# Nanobody replacements against a PIN domain-containing protein

The surface covered by this nanobody was a patch of helices and loops on a PIN domain-containing protein from Pseudomonadota, where prolines and aliphatic side chains lay near arginines. All structures and binding effects described here were computed, and experiments would be needed to confirm them.

Target sequence: MNLLLDTCTFLWMIWDEPKIRPAIRKLLIDPDNTLFLSTISLWEATAKYAAGRLEIRAPGPAWRHLVEQRDAHDIRPLLLDETSVAHVETLPFVHKDPFDRLLICQAIEHGLAIVTPDDHIRRYPIKTVWE

Starting nanobody: QVQLVESGGGLVQAGGSLRLSCAASGSISSTNSMGWYRQAPGKQRELVAAISSDGYIHYADSVKGRFTISRDNAKNTVYLQMNSLKPGDTAVYYCNLHLLVDRRIYQYWGQGTQVTVSS

Predicted structure:
Amino acid sequence: MNLLLDTCTFLWMIWDEPKIRPAIRKLLIDPDNTLFLSTISLWEATAKYAAGRLEIRAPGPAWRHLVEQRDAHDIRPLLLDETSVAHVETLPFVHKDPFDRLLICQAIEHGLAIVTPDDHIRRYPIKTVWE
Amino acid sequence: QVQLVESGGGLVQAGGSLRLSCAASGSISSTNSMGWYRQAPGKQRELVAAISSDGYIHYADSVKGRFTISRDNAKNTVYLQMNSLKPGDTAVYYCNLHLLVDRRIYQYWGQGTQVTVSS
């Protein structure tokens, strides 16, 4: 499967948080699956850190630490392309969060399932995985 | 290729109940969302409730606790149980389907069914 992580799932994965249940952990480590992280999620985490709403303990810049952790976990970057943006025109307006809606558009464009606990994202007509 | 047929609208007194149904026919992919929008005269069309093929539900704040959406996946049919109806619920109610096919969302609309709530 080709899997797109949301911001919180990525952070919990690199922090080895127990909030990721065994079934989801098995999915994330399965070598037959390919993991992606959107640059939108990197932006969201970095912005929260800069505003003091997210703690990241690292010897250097927080954004660099996040990128290094992404690479260490064999997670591929996913840049926001213009063809992904176009899907917003047909996306139902379930909620207002622009980060979530852009992430959903990327999942549609690239044929990805989103690994997320967020019920707002799961209400969209897309494939999501969580338990 | 996809057709949506609504039923169950009508005239009801305030405090009453109605049940709307919408049957989808044609090629319906497994990843979809069905729901209901409404439009009162002079107002924009608004989402009332939606249910994903996996059972995840959204309600507009104005209908929470009074309306219940459900679906029968075997019949590709969505239902809206409307209880405690108010004159402000008077609108044309449209069935809606969002269908994920081959990396694209397709949207389909029913013809609409009138709901009139008298005081």

Numbering runs sequentially along each chain and follows no antibody scheme. Initially, the binder's CDR1 loop lay over target P125 and I126, CDR2 met V94, R122 and R123, and CDR3 reached P92, I108, G111 and P125. Each variant was made from and compared with the baseline, the best design up to that point.

## S52E

S52E was a large predicted loss for binding. The binder's CDR2 serine had only grazed target R122 and R123, and with glutamate the nanobody could not be placed reliably. An acid near arginines looks attractive, but the longer side chain may have lacked room. Serine stayed.

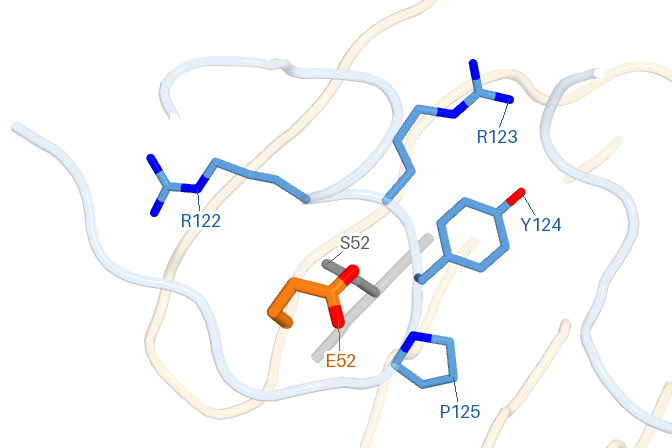
S52E beside target R122, R123, Y124 and P125, with the old side chain gray, the new one orange and target residues blue. These views use one predicted model apiece and draw its polar contacts as dashes; the discussion ignores those that don't recur across predictions.

## Y56L

With Y56L, the binder was expected to bind more tightly. The CDR2 tyrosine had rested against target R122 and R123 and hydrogen-bonded to R122. Leucine, which can lie along the hydrocarbon part of an arginine, kept the packing but lost the bond, and binder H58 eased away from target V94. These contacts did not explain the gain. Y56L entered the baseline.

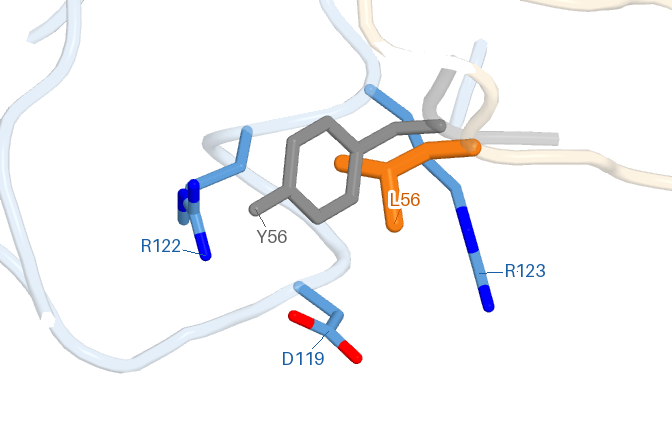
Y56L with target D119, R122 and R123.

## L56Y, I57L and L100P

These replacements likely made the nanobody a much looser binder than the baseline. Binder L56 had touched target R122 and R123, I57 had made a backbone hydrogen bond to R123, and L100 had met I108. No dependable complex emerged afterward. Proline may have distorted CDR3 by restricting its backbone, though its effect was not isolated. None was kept.

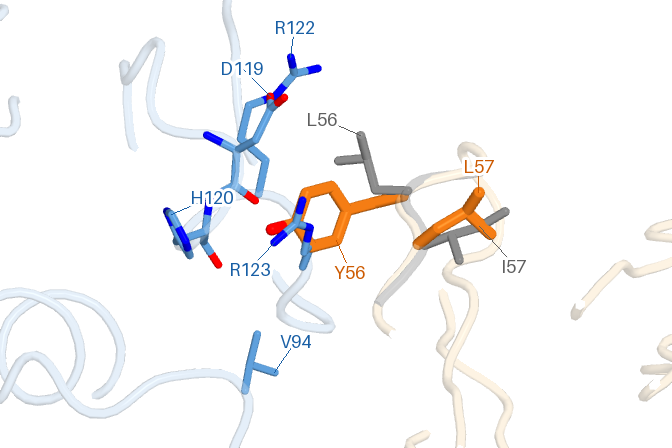
L56Y and I57L laid onto the earlier design's pose, near target V94, D119, R122 and R123.

## T31I, L56I and I105T

Set against the baseline, this variant was computed to bind far more weakly. Binder T31 had contacted target P125 and I126, L56 the arginine pair, and I105 both I108 and P125. The variant's placement was uncertain. A smaller, polar threonine at 105 might suit that nonpolar surface poorly, but any of the replacements could have been responsible. The baseline stood.

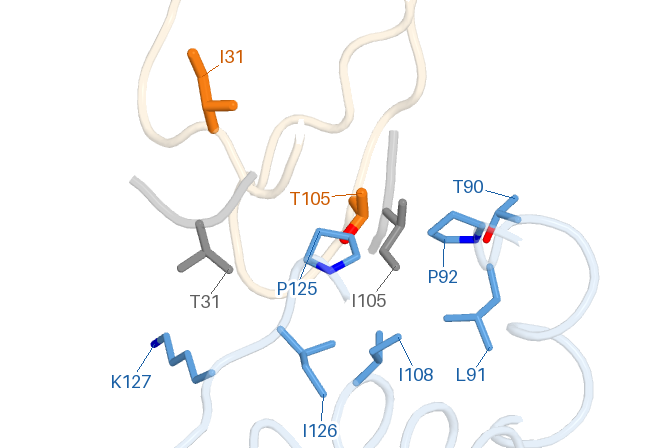
I105T and T31I superimposed on the earlier design's pose, with target P92, I108, P125 and I126.

## N32D, L56I and L100F

When it came to N32D, L56I and L100F, predicted binding got much worse. Binder N32 in CDR1 had skimmed target P125, while L56 lay against the arginines and L100 against I108. No trustworthy arrangement remained, and the effects of new charge, altered branching and aromatic bulk could not be separated. The variant was dropped.

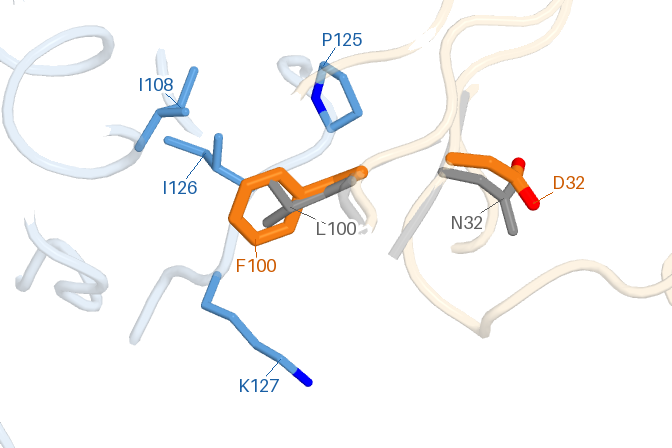
L100F and N32D near target I108, P125, I126 and K127.

## H98R

H98R was predicted to make a much worse binder. The CDR3 histidine had sat against target P92 and P125, whereas the arginine variant had no convincing position on the target. A long, charged side chain may have been hard to accommodate beside those proline rings. The replacement was discarded.

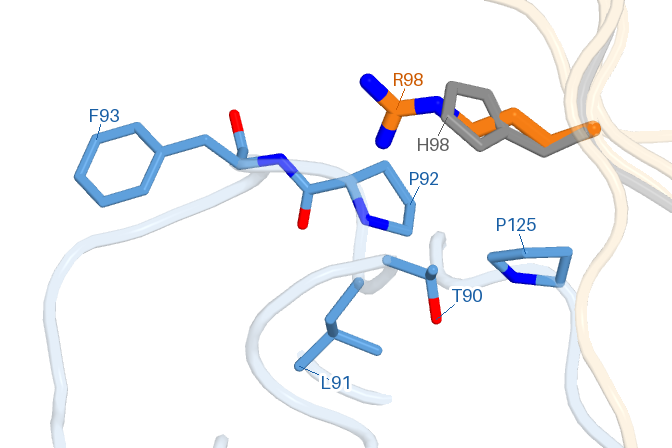
H98R laid onto the earlier design's pose, beside target T90, P92, F93 and P125.

## S33T

S33T was roughly binding-neutral in the prediction. In the baseline, this CDR1 serine had lightly brushed target R123 and P125. Threonine, which keeps the hydroxyl and adds a methyl group, hydrogen-bonded to the R123 backbone and settled against P125. The added contacts brought no clear benefit, so the baseline was unchanged.

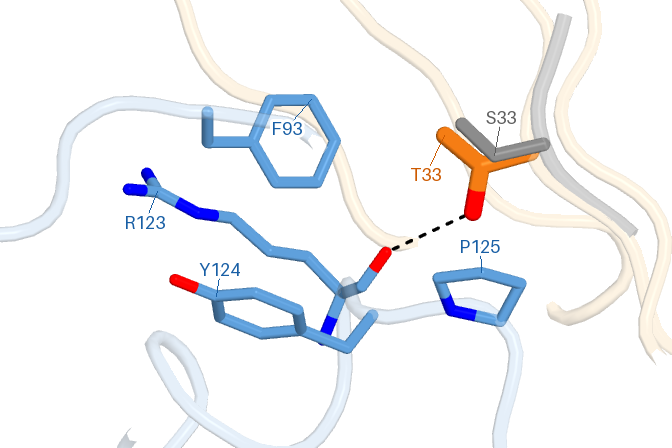
S33T with target F93, R123, Y124 and P125.

## I57T, H98S and Q107N

With these replacements, the binder was expected to bind more tightly. Binder T57 preserved the backbone hydrogen bond to target R123, while S98 retained only a light touch on P92 and P125. In CDR3, Q107 had lacked a steady partner, but the shorter N107 hydrogen-bonded to the backbone of target T90. Binder S52 also drew against R123.

Less bulk at 98 and a well-placed amide at 107 may have helped CDR3 settle, although no replacement could be credited alone. All were carried forward.

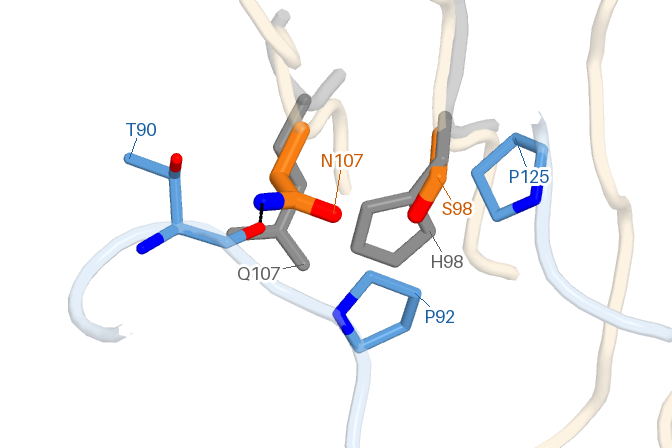
H98S and Q107N beside target T90, P92 and P125.

## L56F, R103D and I105V

This combination likely made the nanobody a far looser binder. Binder L56 had contacted the target arginines, R103 had met G111, and I105 had spanned T90, P92, I108 and P125. The new complex could not be modelled with confidence. Reversing the charge at 103 or trimming the hydrophobic side chain at 105 were plausible causes, as was the ring at 56. The baseline was retained.

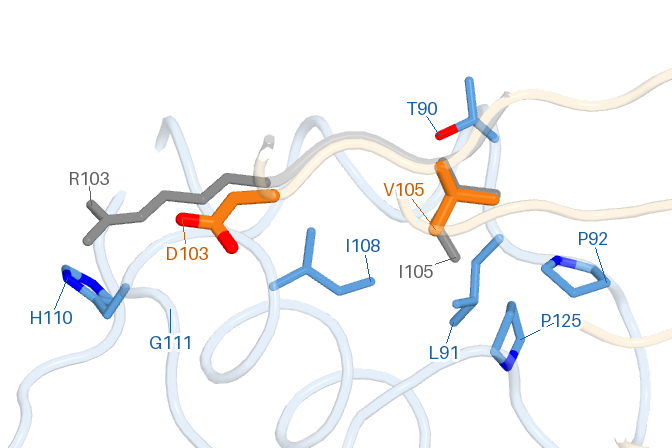
I105V and R103D with target T90, P92, I108, G111 and P125.

## R103K

Compared with the baseline, the R103K variant had markedly inferior predicted binding. The CDR3 arginine had rested on target G111. Lysine instead lay against E109 and hydrogen-bonded to its backbone, while binder L100 gained contact with target I126 and binder I105 with target L91.

Those gains did not explain the loss. Since the positive charge was conserved, arginine's reach or its flat guanidinium group against glycine may have mattered. Arginine stayed.

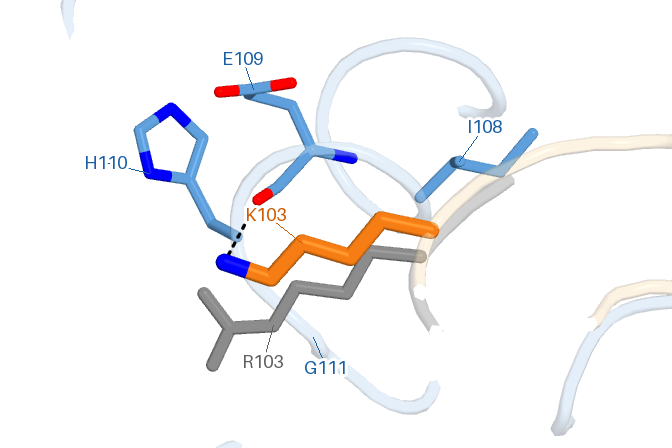
R103K near target I108, E109, H110 and G111.

## L56D, L100V and R103V

As for L56D, L100V and R103V, modelled binding fell sharply. The original binder residues had touched the target's arginine pair, I108 and G111, respectively, and the variant found no reliable binding position. The shorter valines may have fallen short of their partners, while any attraction between aspartate and the arginines was evidently insufficient. None was adopted.

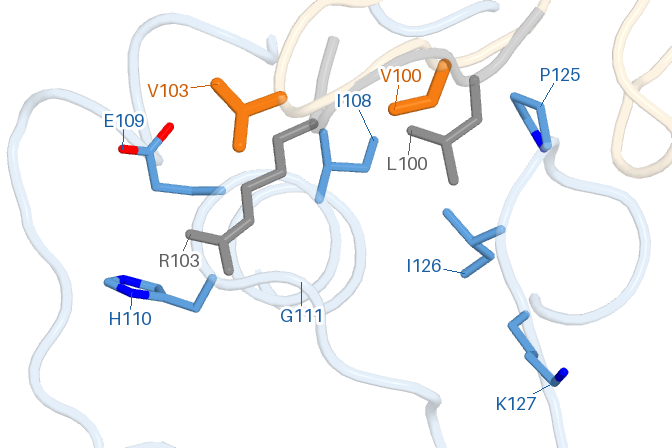
R103V and L100V beside target I108, G111, P125 and I126.

## N32D, S98T and R103S

This variant was expected to be a far worse binder. Binder N32 had grazed target P125, S98 had grazed P92 and P125, and R103 had covered G111. The new contacts were too uncertain to interpret. Losing arginine fitted the R103K result, but the acid at 32 or branching at 98 could also have hurt. The baseline remained.

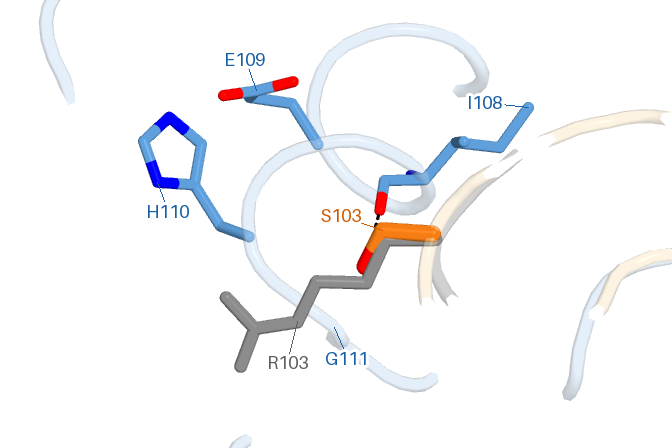
R103S with target I108, E109, H110 and G111.

## S52G

S52G was a predicted loss for binding. Serine had leaned on target R123, whereas glycine made no steady contact. Binder S33 gained a hydrogen bond to the R123 backbone and framework L47 reached target V94, without making up the difference. Together with S52E, this suggested that a small side chain suited the position better than a long acidic one or none. Serine was kept.

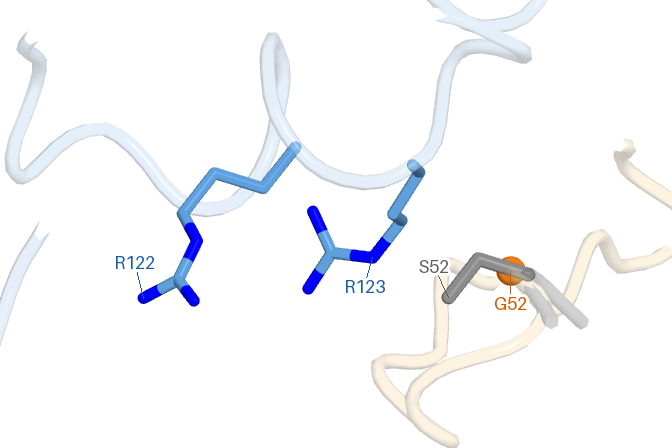
S52G beside target R122 and R123.

## S33T, L56Y and H58G

With S33T, L56Y and H58G, tighter binding was expected. Binder T33 kept serine's contact with target P125 and added a hydrogen bond to the R123 backbone. Y56 covered the arginines as leucine had, but also reached D119 and hydrogen-bonded to R122. H58 had skimmed V94 and R123, while G58 brushed only R123. Binder L47 and A50 now closed against target V94.

S33T alone had been neutral, and leucine had earlier beaten tyrosine at 56. Removing the histidine side chain may therefore have let its neighbors fit better, but H58G was never tested alone and the background had changed. This variant became the baseline.

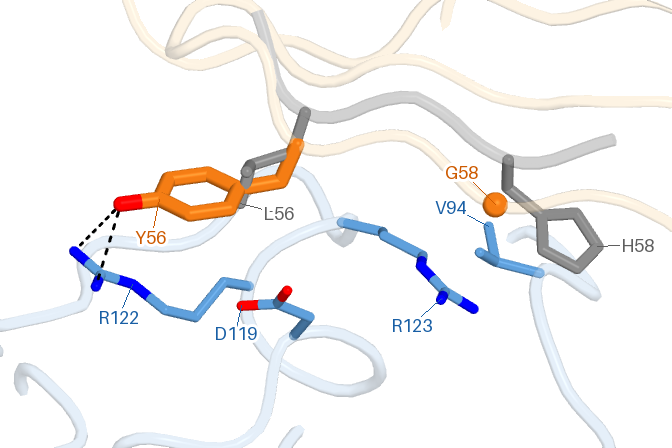
L56Y and H58G with target V94, D119, R122 and R123.

## T31L, N32I and I105Y

T31L, N32I and I105Y were predicted to make the nanobody a much looser binder than the baseline. In the binder's CDR1, T31 had rested against target P125 and I126 and N32 had just reached P125, while I105 in CDR3 had lain across target T90, I108 and P125. The variant could not be positioned with any certainty. Tyrosine's ring may have been too bulky for the space that isoleucine filled, though the larger, nonpolar CDR1 side chains could also have disturbed the fit. None was carried forward.

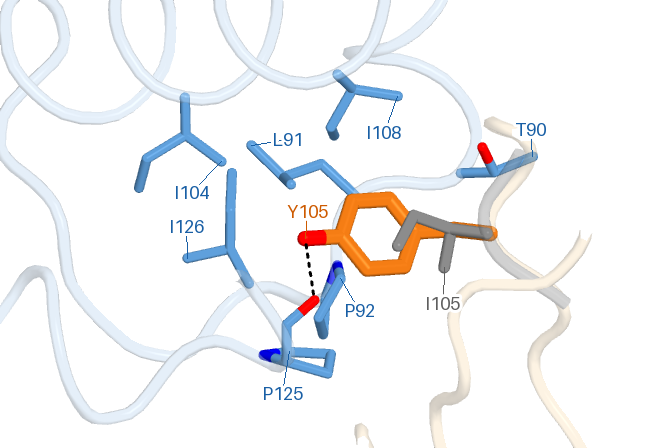
I105Y near target T90, P92, I108 and P125.

## The resulting design

The best design carried S33T, I57T, H58G, H98S and Q107N, with position 56 back at tyrosine. It was predicted to bind far better than the starting nanobody, and its interface was modelled with confidence.

Final sequence: QVQLVESGGGLVQAGGSLRLSCAASGSISSTNTMGWYRQAPGKQRELVAAISSDGYTGYADSVKGRFTISRDNAKNTVYLQMNSLKPGDTAVYYCNLSLLVDRRIYNYWGQGTQVTVSS

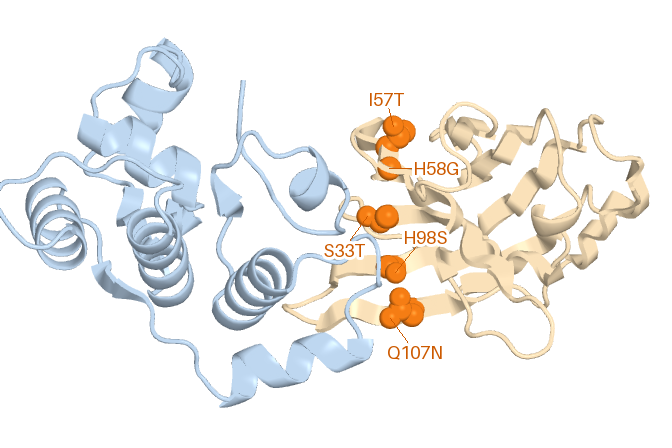
The whole final complex, with the target pale blue, the binder pale orange and side chains that differ from the start as orange spheres.

## What this target wanted from a binder

The predictions favored hydrophobic binder residues L100 and I105 against target I108, with I105 also covering T90 and P125, and binder T31 over P125 and I126. Around target R122 and R123, they favored small hydroxyl-bearing residues at binder positions 33 and 52, a backbone hydrogen bond from 57, and leucine or tyrosine at 56, depending on context. Arginine was preferred at 103, against target G111.

Within combinations, the predictions also favored small residues at binder positions 58 and 98, accompanied by L47 and A50 meeting target V94, and an asparagine at 107 bonding to the target's T90 backbone.

The clearest replacements to avoid were glutamate or glycine at 52, arginine at 98 and lysine at 103. Changes at 31, 32, 100 and 105 appeared only in unfavorable combinations, so their individual costs remained uncertain. Neither a complementary charge nor an extra hydrogen bond guaranteed better predicted binding.